The target is an O-methyltransferase from a Saprospiraceae bacterium.

Target sequence: MDESKYPDITSKEIRAYCEKWSKEGGQHLSELQNKSEITAQTKMLSGPFLGRFLSLISKILNPQTILELGTFTGYGTLCLAEGLRDNGKIITIEKNAELKQFYSEYVTEMNPHIDIVQHIGDAAEIIPKLEDTFDLVFIDAAKRQYKNYYDLLFDKLNPGGVVLADNVLWKAKVVTKDVDKLGQGLMTFNEYIYNDDRVDNIILPIDDGINLIRKK

Starting binder: QESKEMKEMFSLMREMKDVIENDGDPEEVEKIYKKMQKLAPIGDPKVKYLFLLMKFVYGKFAENQ

Folding the sequences together gives this model.
Amino acid sequence: MDESKYPDITSKEIRAYCEKWSKEGGQHLSELQNKSEITAQTKMLSGPFLGRFLSLISKILNPQTILELGTFTGYGTLCLAEGLRDNGKIITIEKNAELKQFYSEYVTEMNPHIDIVQHIGDAAEIIPKLEDTFDLVFIDAAKRQYKNYYDLLFDKLNPGGVVLADNVLWKAKVVTKDVDKLGQGLMTFNEYIYNDDRVDNIILPIDDGINLIRKK
Amino acid sequence: QESKEMKEMFSLMREMKDVIENDGDPEEVEKIYKKMQKLAPIGDPKVKYLFLLMKFVYGKFAENQ
């Protein structure tokens, strides 16, 4: 273990090769979004490789309704939406109220062809109030809340529905000696999923780890 | 054409991302964040939104320290 920094999950060279030969996602952005000077920045911040993965898994699933926990820049929101069925929608929840106007202007209003339902608030308070059921869920919010979010949303997940939990390897700290409280929480979540007979799962060692979970 | 403030914000954003991703010194990350904070009130509304995104990034970085 390199004691001066976290272990890399994938070498920079291997990652660059994969990124070079993976087709670009997000081709369905509105003309207004494409003209915006900040589009490259939101893509950079969210991670274009993760975005390509989200887009492809969404297209494979062709979901009617998507739930995203953690809107952040909205780039992931738009990538996930690329696989929506006709008349499908994406519900995205972000706790940071300071971003409310940004989401209105640079995500929702720029993409009127996508049915985007934005909530600002605590996902744990909002999920129980949703009347929707979900075919695809992406969890990229408070790491301490992953099990709580999973428990709250599980009965709303349709049979065959998929949950993607991001950051489950937490910069590889889950295999180190000095796992902190956040890493311990993610280890506990991964163990919980492994022992949950209601689902099948696989942890993908891509980016910062994705636990791909499918309801039976 | 991009304004001077937009170009400066883009450069600061790249710098902060690079420092965070290379497990850089938290004090260096904070220094870059403070430069963004000073720039946000001067720039047009797009600069402010970019700052709010980076404030969110910085907040998550600081929480994980």

Every structure and every effect on binding described here was computed, not measured in an experiment.

The first design combined E2R and K55S. The binder's loop residue Glu2 had only grazed the target's Glu37, while Lys55, in helix 3, formed a salt bridge with the target's Glu98. Compared with the starting binder, our first incumbent, the pair was predicted to reduce affinity. Neither new residue held a lasting contact, and the lost bridge was a plausible cost.

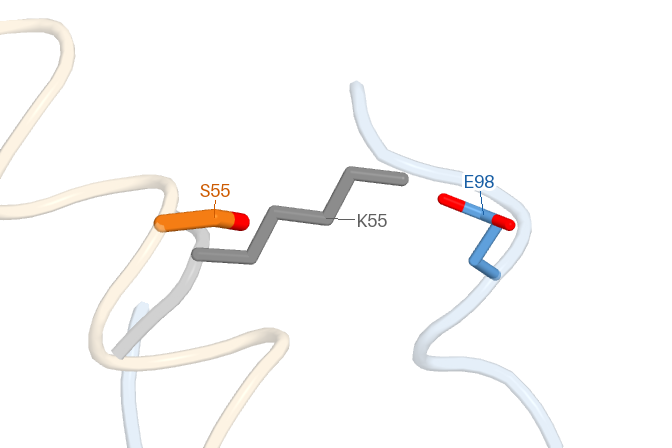
K55S beside the target's Glu98, with the old side chain gray, the new one orange and target residues blue. These views use one predicted model apiece and draw its polar contacts as dashes; the description keeps to bonds found in a majority of the models.

E2P with K55S revisited those same positions, facing the target's Glu37 and Glu98. I'd call the combination a predicted loser for binding. Pro2 rested against Glu37, but Ser55 only brushed the target's Asn96. Two setbacks sharing K55S pointed toward the missing salt bridge, without isolating it.

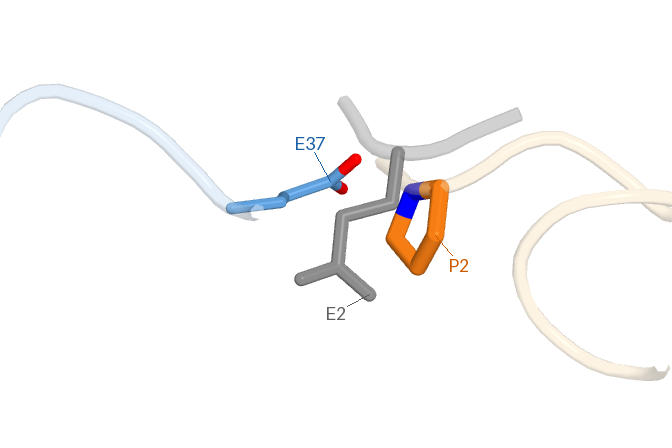
E2P beside the target's Glu37.

Next came K17R and L53I. Lys17, in helix 1, lay against the target's Met44, and Leu53, in helix 3, sat among its Leu45, Thr73, Leu99 and Phe102. The predicted affinity trailed the incumbent's. Arg17 added a hydrogen bond to the Met44 backbone, but Ile53 reached only the target's Phe72 and Phe102. Isoleucine branches nearer the backbone than leucine, which may suit this greasy pocket less well.

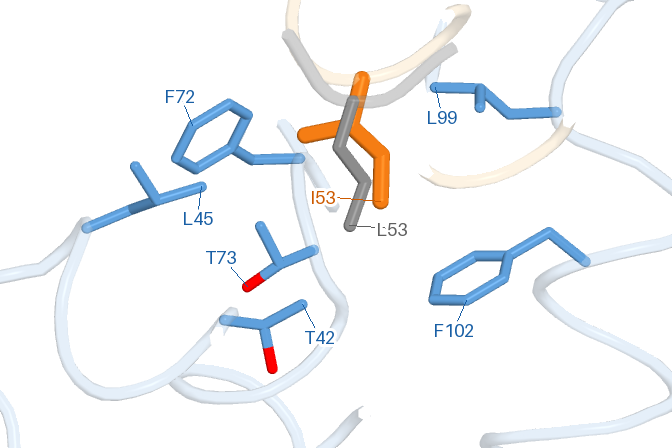
L53I among the target's Leu45, Phe72, Thr73, Leu99 and Phe102.

E2D and M13N changed the loop residue near the target's Glu37 and a helix 1 methionine that leaned on its Gln41 and Leu45. Following these mutations, modelled binding was reduced. Asp2 pressed a negative charge against Glu37, and Asn13 merely skimmed the target's Gln41 and Met44. Repulsion and lost hydrophobic contact could both have contributed.

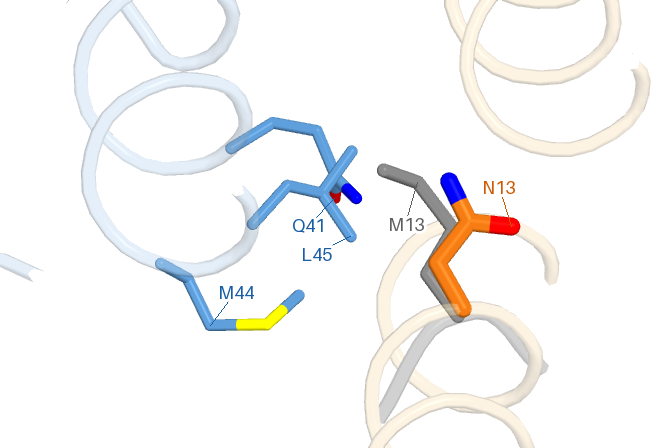
M13N near the target's Gln41, Met44 and Leu45.

Y49D and F56V replaced two aromatics in helix 3. Tyr49 had spread across the target's Gln101, Phe102, Glu105 and Tyr106, hydrogen bonding to Glu105, while Phe56 touched its Phe72. Carrying both mutations, the binder formed a predicted interaction that roughly matched the incumbent's, so the incumbent stayed. Asp49 hydrogen bonded to Tyr106, though uncomfortably near Glu105, and Val56 met the target's Asn96 and Leu99. New contacts may have offset the old ones.

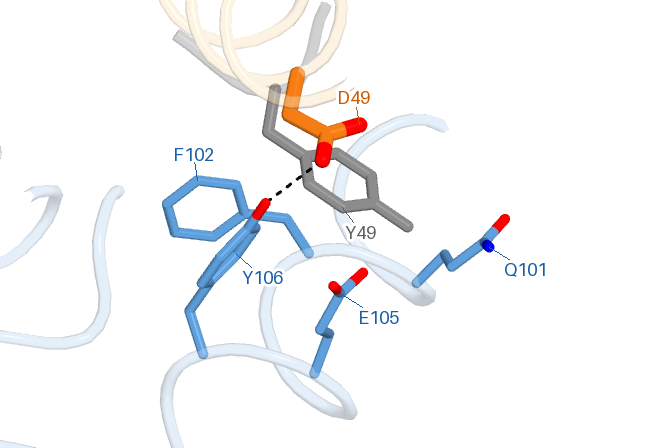
Y49D facing the target's Gln101, Phe102, Glu105 and Tyr106.

F10V and L53V shrank both Phe10, which lay in helix 1 against the target's Gln41, and the pocket residue Leu53. With these introduced, computed affinity fell. Val10 still touched Gln41, but Val53, like isoleucine before it, met only the target's Phe72 and Phe102. Leucine's reach toward the target's Leu45, Thr73 and Leu99 again seemed valuable.

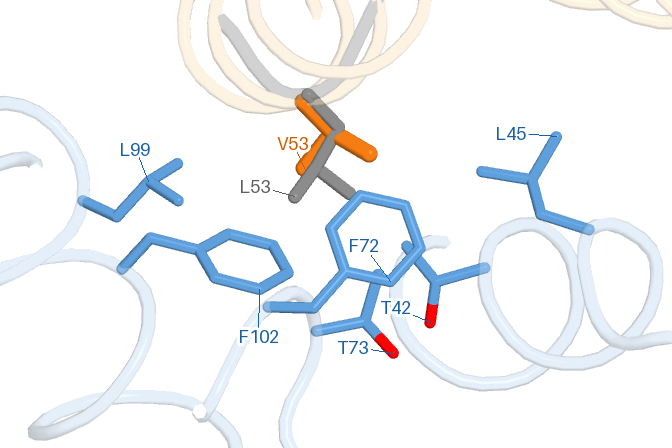
L53V among the target's Leu45, Phe72, Thr73, Leu99 and Phe102.

D23S altered a loop residue with no regular target contact, and N64L altered one at the end of helix 3 that brushed the target's Trp170 and Leu182. Together they were predicted to reduce affinity. Ser23 stayed uninvolved and Leu64 settled against the target's Trp170 and Lys171, but the binder shifted and its Tyr49 lost hold of the target's Glu105. That rearrangement may have outweighed the local gain.

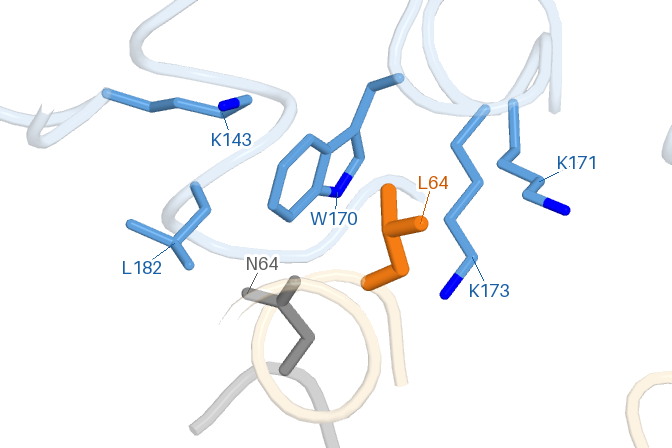
N64L near the target's Trp170, Lys171 and Leu182.

F10Y and L52Y put tyrosines where Phe10 had touched the target's Gln41 and Leu52, in helix 3, had touched its Glu98. I'd call this design a heavy loser for predicted binding. The complex could not be modelled reliably, so no contacts explained the result. The added bulk or hydroxyl groups may have been hard to accommodate.

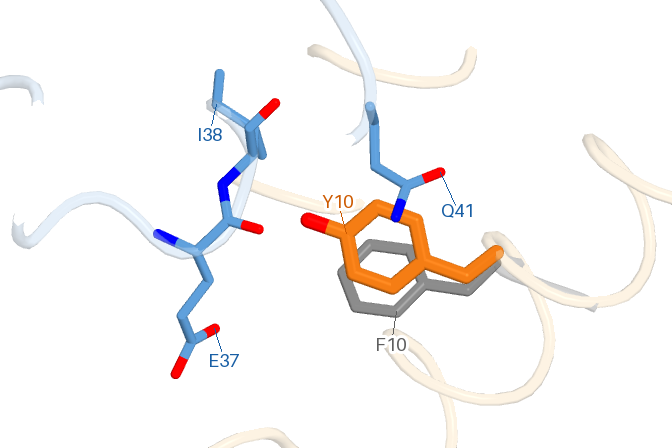
F10Y laid onto the earlier design's pose, near the target's Glu37, Ile38 and Gln41.

Y49D returned alongside G59R, again removing the ring that covered the target's Phe102 and its neighbors. Gly59, in helix 3, had made no sustained contact. The predicted affinity exceeded the incumbent's, and both mutations were carried forward. Asp49 again hydrogen bonded to the target's Tyr106, while Arg59 formed a salt bridge with its Glu98. Since Y49D had been roughly neutral with another partner, the new bridge was an appealing explanation, though untested alone.

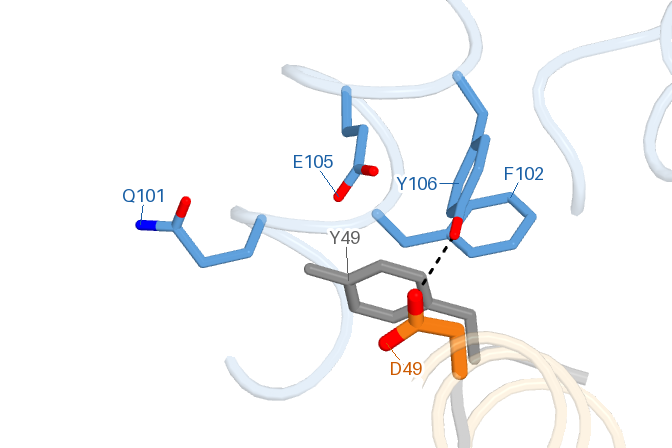
Y49D beside the target's Gln101, Phe102, Glu105 and Tyr106.

On this new incumbent, D49A and L53Q replaced the aspartate bonded to the target's Tyr106 and the leucine in its hydrophobic pocket. Following these mutations, predicted binding was sharply reduced. No trustworthy arrangement of the complex emerged. Alanine cannot make that side-chain hydrogen bond, and burying a polar glutamine is generally costly, so either could have been responsible.

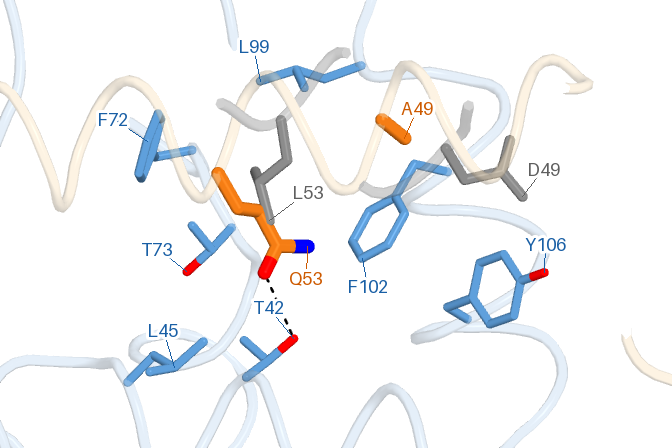
L53Q and D49A near the target's Leu45, Leu99, Phe102 and Tyr106.

M13R and D49S changed the methionine resting on the target's Gln41 and Leu45, along with the aspartate at its Tyr106. Carrying them, the binder formed a far weaker predicted interaction than the incumbent. Its placement was too uncertain to read contacts from. Arginine may have been a poor neighbor for Leu45, and serine may have been too short to reach Tyr106.

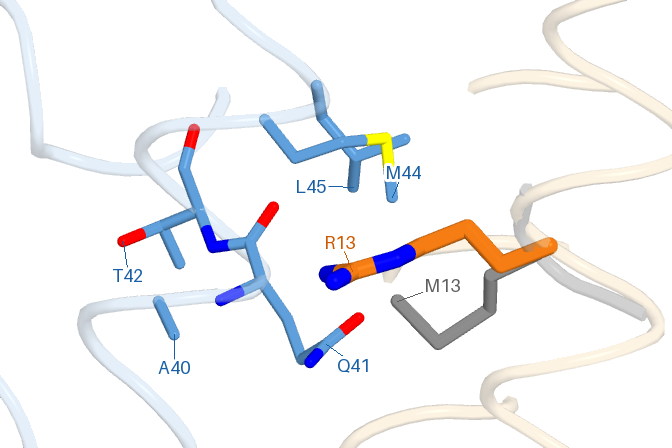
M13R laid onto the earlier design's pose, near the target's Gln41, Met44 and Leu45.

D49I and L52I again removed the aspartate facing the target's Tyr106 and reshaped Leu52, which now only skimmed its Glu98 and Leu99. With both introduced, computed affinity fell steeply. Ile52 made firmer contact with those two residues, and Ile49 touched the target's Phe102 but offered no hydrogen bond. Losing that bond probably hurt, although the contacts did not account for so large a drop.

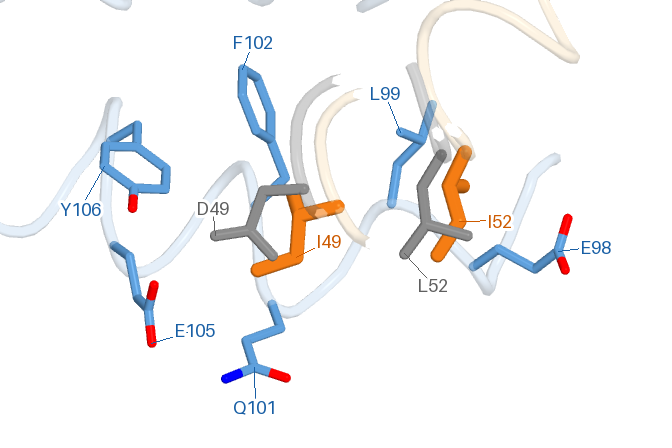
D49I and L52I near the target's Glu98, Leu99, Phe102 and Tyr106.

K17Y replaced a lysine that now touched the target's Met44 and Leu45 and hydrogen bonded to the Met44 backbone, while D49Y swapped the Tyr106-facing aspartate for the original tyrosine. The pair was predicted to reduce affinity greatly. Tyr49 recovered its old contacts, but Tyr17 kept only its touch on Met44, and the binder's Met13 slipped off Leu45. Because Tyr49 had been tolerated earlier, I suspected the loosened helix 1 more.

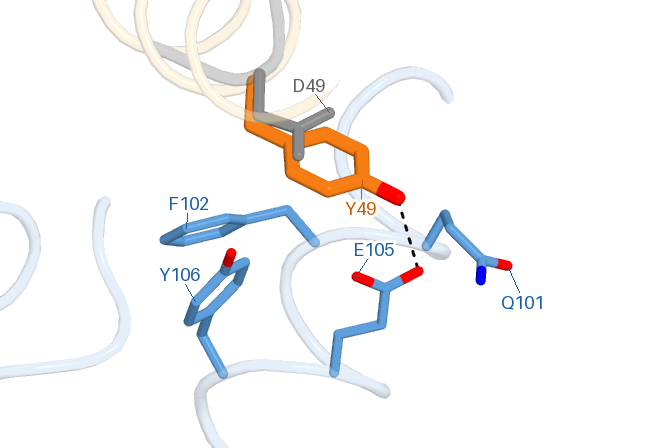
D49Y facing the target's Gln101, Phe102, Glu105 and Tyr106.

F10H and N22W changed Phe10, by then touching the target's Glu37 and Gln41, and a loop asparagine that grazed its Lys12. I'd call this a predicted loser for binding. Trp22 lay against the target's Lys12 and Arg15, and the binder's Glu21 gained a salt bridge to Arg15, but His10 retained only Gln41. The peripheral gains perhaps failed to make up for a smaller, more polar ring at position 10.

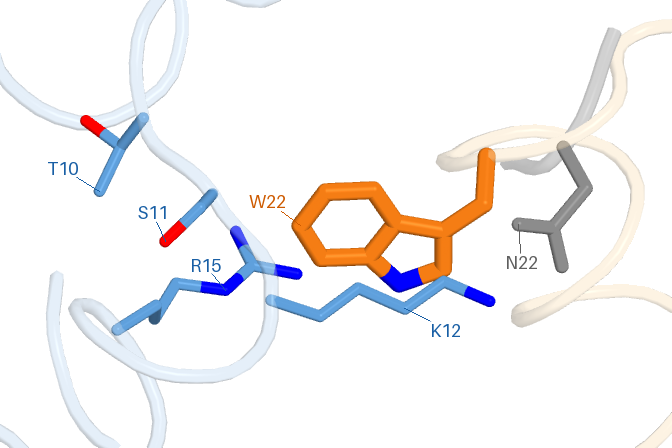
N22W beside the target's Lys12 and Arg15.

K60M and N64L both sat late in helix 3, where Lys60 had no persistent partner and Asn64 touched the target's Trp170. The predicted affinity about equalled the incumbent's, and neither mutation was kept. Met60 reached the target's Phe72 and Leu64 stayed on Trp170, so extra hydrophobicity here apparently bought little.

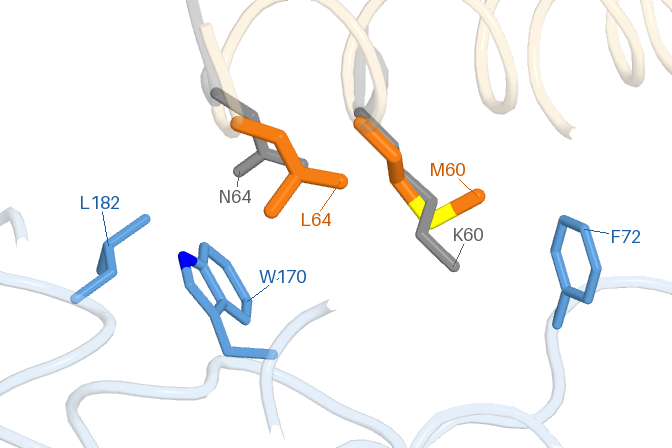
N64L and K60M near the target's Phe72, Trp170 and Leu182.

P45K and N64E changed opposite ends of helix 3, where Pro45 had no regular target contact and Asn64 rested on the target's Trp170. Following these mutations, predicted binding was enhanced, and both were kept. Lys45 formed a salt bridge with the target's Glu105, and Glu64 formed one with its Lys143 while touching Trp170 and Leu182. Complementary charges likely helped, though their separate contributions were unknown.

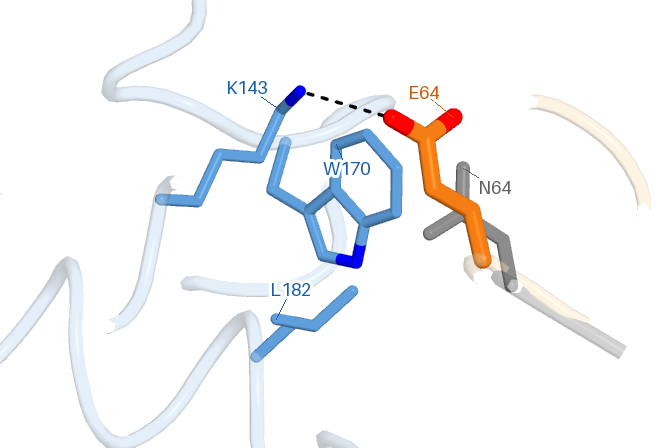
N64E among the target's Lys143, Trp170 and Leu182.

That design was the best of the run, with a confidently modelled interface and a predicted affinity above the starting binder's. It carried P45K, Y49D, G59R and N64E.

Final binder: QESKEMKEMFSLMREMKDVIENDGDPEEVEKIYKKMQKLAPIGDKKVKDLFLLMKFVYRKFAEEQ

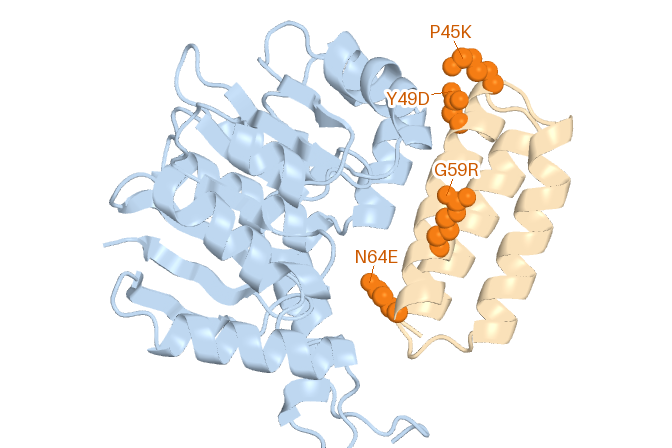
The final complex, with the target pale blue, the binder pale orange and side chains that differ from the start shown as orange spheres.

For this target, the predictions favor a hydrophobic center ringed by matched charges, with the caveat that mutations always came in pairs. At the center, they favor the binder's Leu53 against the target's Leu45, Thr73 and Phe102, flanked by Leu50, Met54, Phe56 and Val57 on the binder. In helix 1, they favor Phe10, Met13 and Lys17 along the target's Gln41, Met44 and Leu45. Binder position 49 did best with a hydrogen-bonding side chain long enough to reach the target, with aspartate in both improved designs.

Around the rim, the predictions favor positive binder residues at 45, 46, 55 and 59, facing the target's Glu105, Glu37 and Glu98, and a glutamate at 64 for its Lys143. They argue against beta-branched or polar residues at 53, polar ones at 13, and giving up Lys55. They offer no support for replacing Phe10 or Leu52, putting tyrosine at 17, or adding hydrophobic bulk at the edges.